# Designing a minibinder against an SGNH/GDSL hydrolase

The target is an SGNH/GDSL hydrolase family protein from Actinomycetes.

Target sequence: MRGSGPTAVMGEEDDPSCLTEAEARELVAGSPWRRLVVIGDGAANGVGEHVEGFGRKPWADRVAAVLRTVCPGLAYINLGRRNVLAADVRARQLAKALALRPTLAVIACGGTDVLGEPFDAYAVEIELSRMIGPLRDTGCTVLTMGVPDISCSELAVSQRKAEVRYRVRLLAERTEAISLRHGALYVDLARRPVSPGPSPWSSNAPYLNGRGHAIAAAAVIRGLGLLEKCS

Starting binder sequence: DEALEDAIIDATINAMAALQKVAKEEFGDKKDDKLEELADRLVERMNDALKNLDDPELTSFTDADLQDYIDELRNA

Co-folded model of the target and the binder:
Amino acid sequence: MRGSGPTAVMGEEDDPSCLTEAEARELVAGSPWRRLVVIGDGAANGVGEHVEGFGRKPWADRVAAVLRTVCPGLAYINLGRRNVLAADVRARQLAKALALRPTLAVIACGGTDVLGEPFDAYAVEIELSRMIGPLRDTGCTVLTMGVPDISCSELAVSQRKAEVRYRVRLLAERTEAISLRHGALYVDLARRPVSPGPSPWSSNAPYLNGRGHAIAAAAVIRGLGLLEKCS
Amino acid sequence: DEALEDAIIDATINAMAALQKVAKEEFGDKKDDKLEELADRLVERMNDALKNLDDPELTSFTDADLQDYIDELRNA
Repeated sequence: MRGSGPTAVMGEEDDPSCLTEAEARELVAGSPWRRLVVIGDGAANGVGEHVEGFGRKPWADRVAAVLRTVCPGLAYINLGRRNVLAADVRARQLAKALALRPTLAVIACGGTDVLGEPFDAYAVEIELSRMIGPLRDTGCTVLTMGVPDISCSELAVSQRKAEVRYRVRLLAERTEAISLRHGALYVDLARRPVSPGPSPWSSNAPYLNGRGHAIAAAAVIRGLGLLEKCS
Repeated sequence: DEALEDAIIDATINAMAALQKVAKEEFGDKKDDKLEELADRLVERMNDALKNLDDPELTSFTDADLQDYIDELRNA
């Protein structure tokens, strides 16, 4: 049999770190979600740079679309805003999120904090606790999406690469710990290996590109699938 | 009446999403502060409706109501 030439260009359907539509639907089959609210910084509401072979939807829109295949009436809003600290998310977004009575909430913040000065992972942990706790108290399922390792971005300065990597890993540890304490699901994007392929990072900003968004969505959907198995 | 409360909350979320879509497509990030203000007002309207489930003026949210919010966003 002849081998395939350049027709083996990677796309979303062939990427082991991503999910096909069929795989995603199967993972969320039987999902009970009525309302999804996302809060956070640019990680929550970012738009990924296009990558050929990958869809254009941000990770949260992809998650909502998958959930709508099994929950067609799903109401969804993303309250995320670029360049806000975790403290700003708590102060400006949490009250709206609570008022909307979500059945599923996703918190995706900390990237702004990691890149800023001063940085204190334990202060961010406190702010996360102040968001997760009240949401959980309403009976809401809460998922925290971890900050991806931004030090892997080509835009990370070489003088700061080791510092940013340390900050991301420390914050991942604190986010995982506080999520577990509150009975929230932690989705790890910092320490999980990414299959070979095009960079998941934007060429012009310290954000995920279209592949990065597909990988993040897949991680969230796999996490939701684990919740269904354990219920 | 849980069904009516759910309908009110769902309609509010869908209105917020529609408003956000207009803001992003037409203005990018330039209306973020106004969008946040309008989102706060939509939630306040929702809370008023939830406190007054027997008042159809409060519990309905029409395309014309949404258009008023969109017009305010565009004019800000």

Nothing here is measured in a lab: the structures are computed, and each effect reflects how a prediction model rates the interface.

## Trial 1: E36D

What happens when E36D shortens an acidic side chain in binder helix 2?

Result: Predicted binding is improved. E36 forms salt bridges with target R81 and R92, while D36 keeps only the one to R81. Nearby, binder D33 loses its bridge to R81 and binder D32 comes to rest against that arginine. The gain may reflect a better fit around R81. This variant becomes the parent sequence.

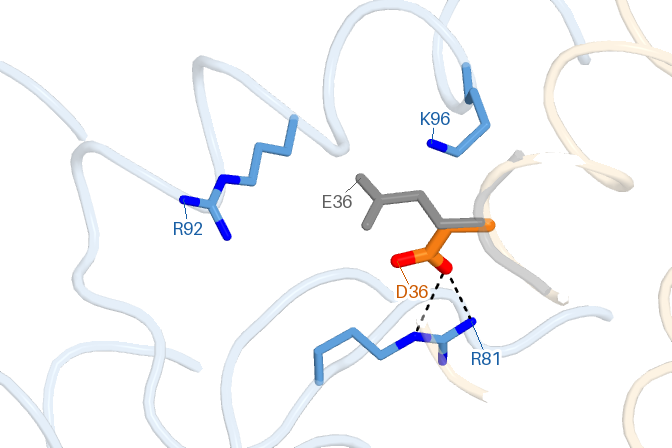
E36D with target R81, R92 and K96, showing the old side chain in gray, the new one in orange and target residues in blue. In every panel, a dashed line is a polar contact in that particular model; only those that persist from model to model count as bonds in the text.

## Trial 2: Q20R

How does the binder fare when Q20R puts a positive charge in helix 1?

Result: It is far less likely to bind, by the model. Like glutamine, R20 hydrogen-bonds to the backbone of target N78, and it also lies against that residue. These contacts do not explain the loss, though repulsion from nearby target R81 might. Q20 stays.

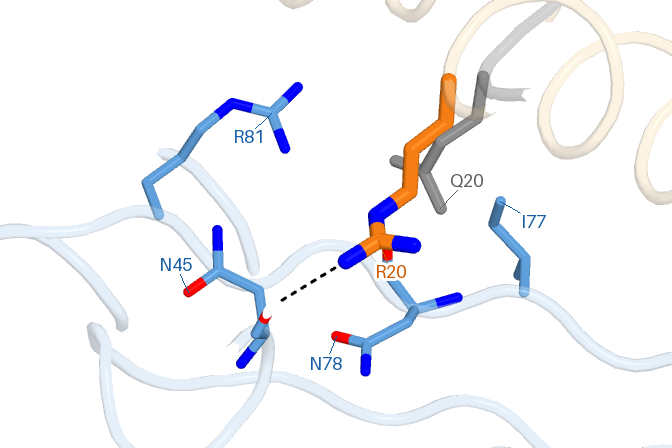
Q20R with target N45, I77, N78 and R81.

## Trial 3: I9H

What follows when I9H places a polar ring in binder helix 1?

Result: Predicted binding is greatly reduced. I9 nestles against target R35, L100 and R101, whereas H9 makes no lasting contact and the binder sits differently. Isoleucine probably anchors the helix by meeting the leucine and the nonpolar stems of the arginines. The mutation is dropped.

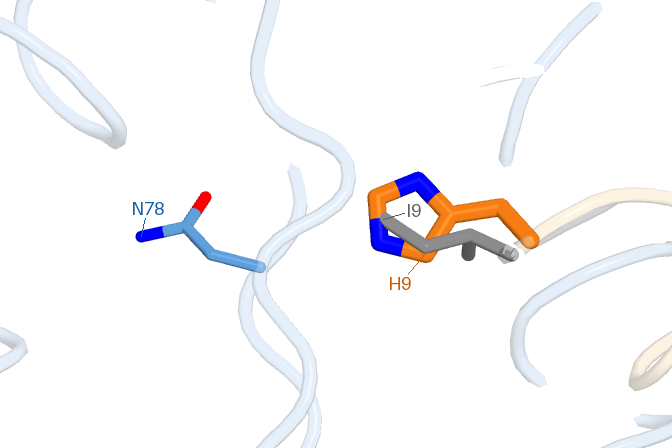
I9H with target N78, the parent binder overlaid on the variant's pose.

## Trial 4: D6E

What is the effect of D6E, which lengthens an acid in binder helix 1?

Result: Predicted binding is essentially unchanged. D6 leans on target R34 and forms a salt bridge with R35, while E6 bridges to both. Either acid seems to suit this basic pair, and the parent sequence keeps D6.

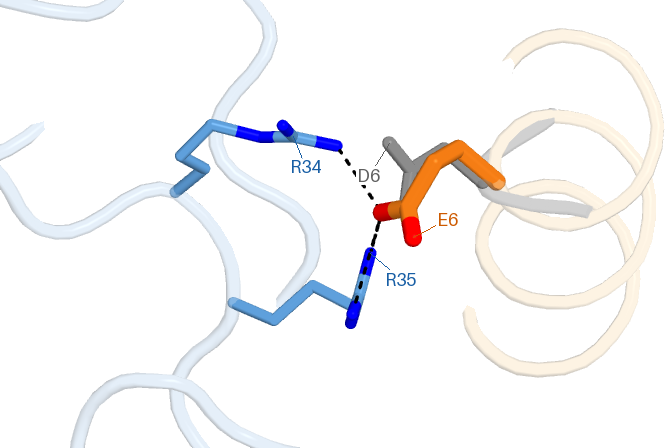
D6E with target R34 and R35.

## Trial 5: D32K

How does the charge reversal D32K in binder helix 2 turn out?

Result: It is computed to be strongly unfavorable. D32 rests against target R81, but with K32 the model cannot place the binder with confidence. Repulsion between lysine and arginine is a plausible cause. D32 is retained.

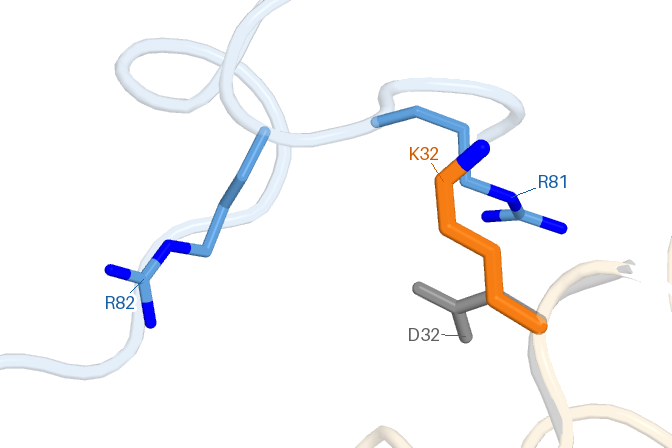
D32K with target R81 and R82, the variant overlaid on the parent's pose.

## Trial 6: I9D

What happens when I9D exchanges a hydrophobic side chain for an acid in binder helix 1?

Result: The model finds the binder much less likely to bind. D9 still touches target R35 and R101 and adds salt bridges to both, but loses target L100. Binder T12 now meets L100, and binder D10 shifts its packing from target A75 to R34 and R35. Together with I9H, this suggests that position 9 needs nonpolar bulk, which new charge pairs do not replace. I9 stays.

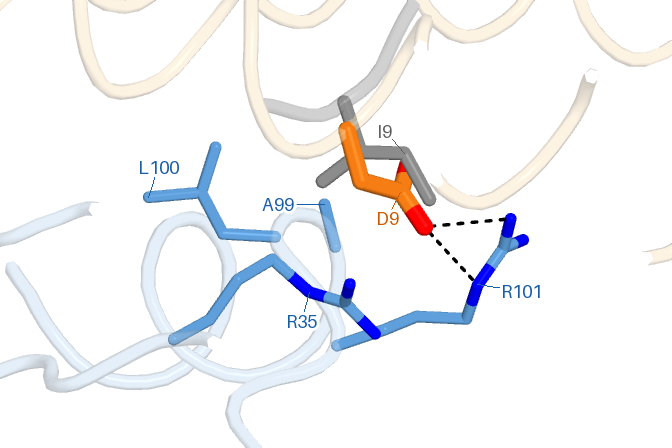
I9D with target R35, A99, L100 and R101.

## Trial 7: D29N

What comes of D29N, which turns an acid in binder helix 2 into a neutral amide?

Result: The mutation is computed to be about neutral. The salt bridge from D29 to target R82 gives way to a glancing contact, so that bridge probably contributes little. The parent sequence stands.

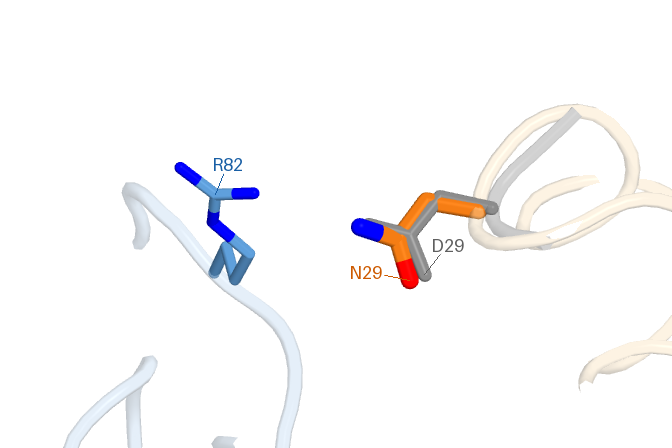
D29N with target R82.

## Trial 8: D10Q

How does D10Q, a longer and uncharged side chain in helix 1, affect the binder?

Result: Predicted binding stays about the same. D10 forms salt bridges with target R34 and R35 and touches A75. Q10 instead lies along R35 and hydrogen-bonds to the backbone of target G73, while binder D6 stops packing against R34. The new contacts may offset the lost ones. D10 is kept.

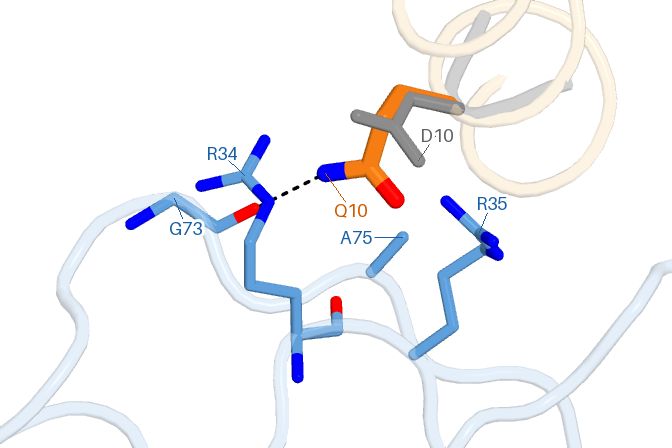
D10Q with target R34, R35, G73 and A75.

## Trial 9: D6W

What follows when D6W brings a large aromatic ring into binder helix 1?

Result: Predicted binding is sharply reduced. W6 lies against target R35 and R101, giving up the contact with R34 and the salt bridge to R35. Since glutamate is tolerated here, the likely cause is lost negative charge, excess bulk or both. The mutation is discarded.

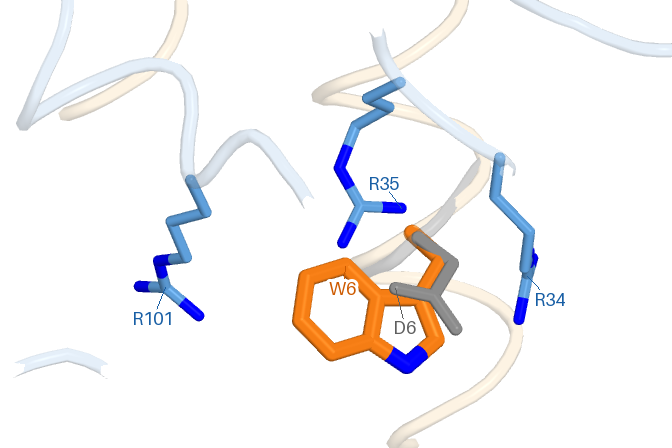
D6W with target R34, R35 and R101.

## Trial 10: D32G

What happens when D32G removes a side chain from binder helix 2?

Result: The binder is less likely to bind, by the model. G32 only grazes target R81, where D32 packs, and glycine may also loosen the helix. With lysine faring worse still, an acid seems preferred beside this arginine. D32 remains.

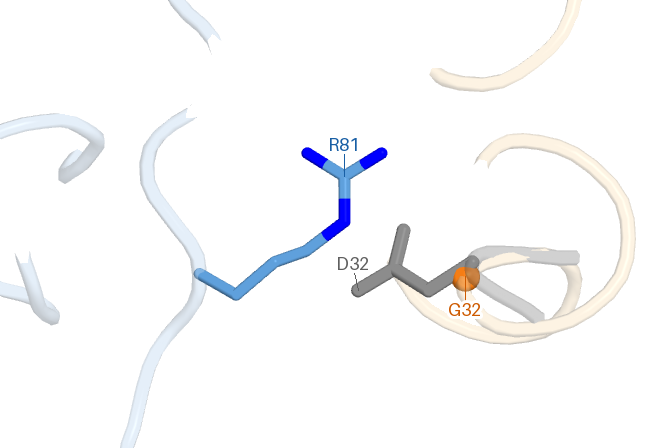
D32G with target R81.

## Trial 11: D48R

How does the binder respond to D48R, a swap of acid for base in helix 2?

Result: It is about as likely to bind as before, by the model. Neither D48 nor R48 holds a consistent contact with the target, which probably explains the tolerance. The mutation is not carried forward.

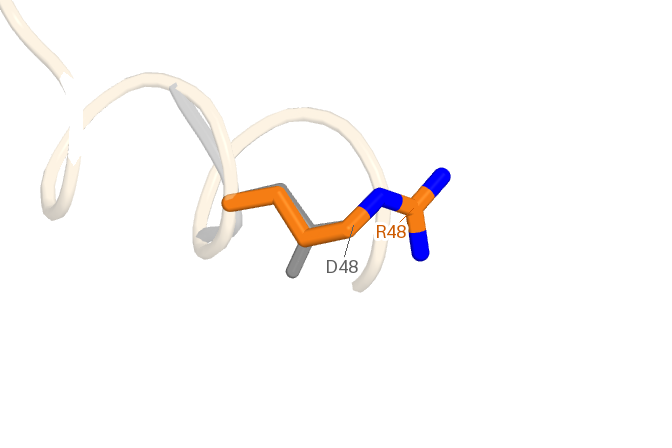
D48R, with no target residue near enough to draw.

## Trial 12: D40Y

What is the effect of D40Y, which replaces an acid in binder helix 2 with an aromatic residue?

Result: The mutation is computed to be highly unfavorable. D40 forms a salt bridge with target K96, whereas Y40 meets target G73 and L74 with the binder in another pose. The bridge may help hold helix 2 in position, or tyrosine may not fit there. D40 stays.

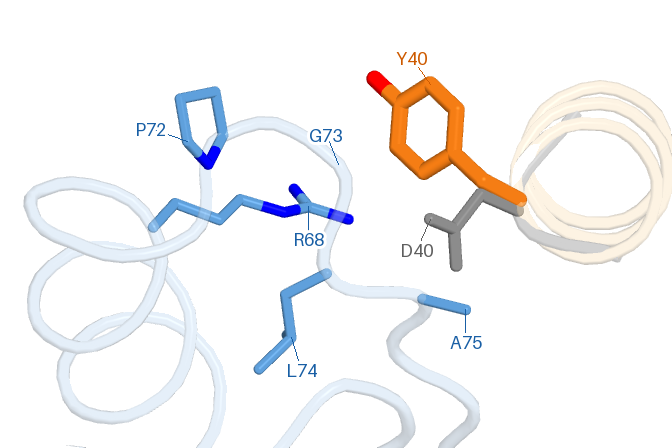
D40Y with target R68, P72, G73, L74 and A75, the parent binder overlaid on the variant's pose.

## Trial 13: L35Y

How does L35Y, an exchange of aliphatic for aromatic in binder helix 2, turn out?

Result: Predicted binding is reduced. L35 only brushes target R81, and Y35 makes similarly faint contact with I77 and R81, so the contacts offer no clear explanation. The parent sequence keeps L35.

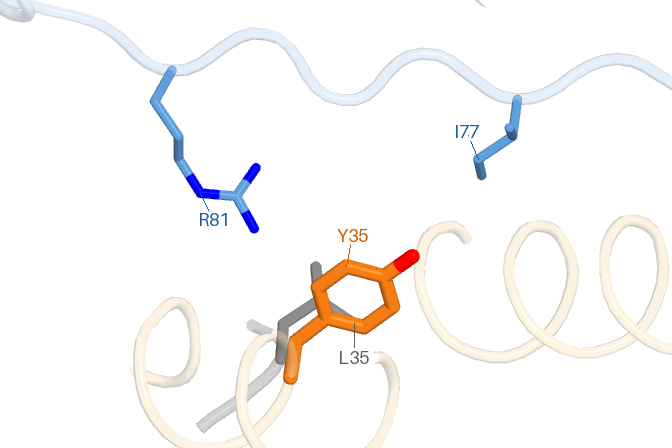
L35Y with target I77 and R81.

## Trial 14: E5A

What happens when E5A trims an acid near the start of binder helix 1 to a methyl group?

Result: The mutation is computed to be favorable. E5 forms a salt bridge with target R101, while A5 has no stable target contact. Binder K24 also comes close to target R81, a like charge. Neither change explains the gain, although alanine's tendency to form helices could contribute. E5A joins E36D in the parent sequence.

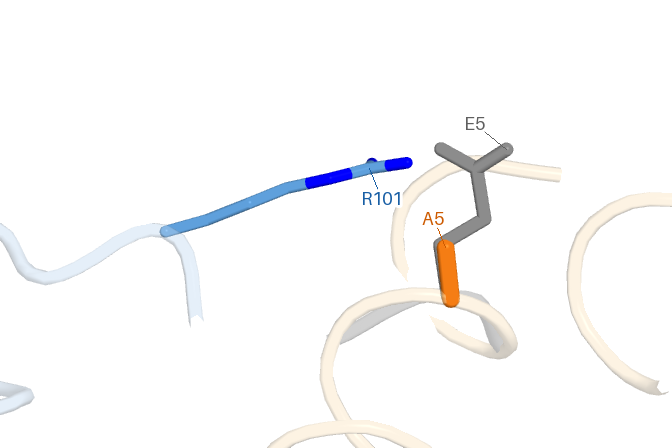
E5A with target R101.

## Trial 15: I13V

What follows when I13V shortens a branched side chain in binder helix 1?

Result: Predicted binding is effectively unchanged. I13 sits against target R35, A75, Y76, I77 and L100, and V13 keeps all but R35. Valine apparently covers enough of this largely nonpolar patch. I13 is retained.

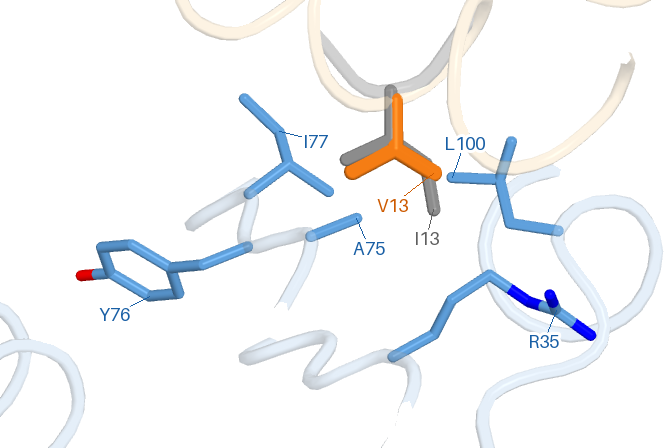
I13V with target R35, A75, Y76, I77 and L100.

## The final design

The best design carries E5A and E36D. By the model, it is far more likely to bind than the starting design, and its interface is predicted with confidence.

Final binder sequence: DEALADAIIDATINAMAALQKVAKEEFGDKKDDKLDELADRLVERMNDALKNLDDPELTSFTDADLQDYIDELRNA

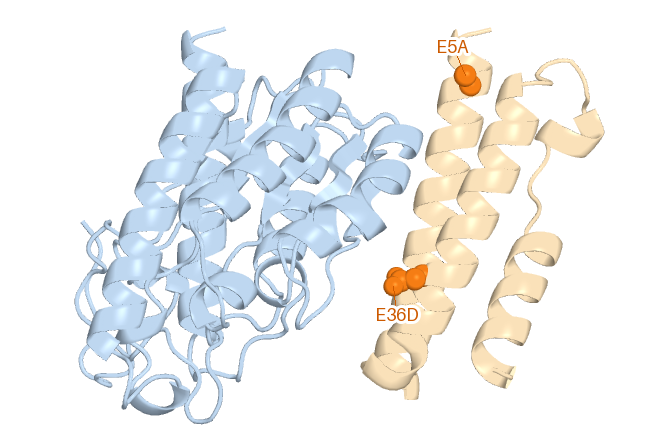
The whole final complex, with the target in pale blue, the binder in pale orange and the side chains changed by E5A and E36D as orange spheres.

## What this target wants from a binder

The predictions favor a nonpolar center bordered by acids. Binder I9, I13, M16 and M46 gather around target L100 and its neighbors. Position 9 appears to need hydrophobic bulk, and position 13 accepts isoleucine or valine. The methionines are untested.

Around that center, the model favors either acid at binder position 6, facing target R34 and R35. It also favors aspartate at 32 beside target R81, at 36 bridging to target R81 (and R92 again in the final structure), and at 40 pairing with target K96. Glutamine suits position 20, where it hydrogen-bonds to target R81 and the N78 backbone. Some salt bridges appear dispensable: neutral amides are tolerated at binder positions 10 and 29, and alanine is preferred to glutamate at 5.

The predictions argue against histidine or aspartate at binder position 9, positive charge at 20 or 32, glycine at 32, and large aromatic side chains at 6, 35 or 40.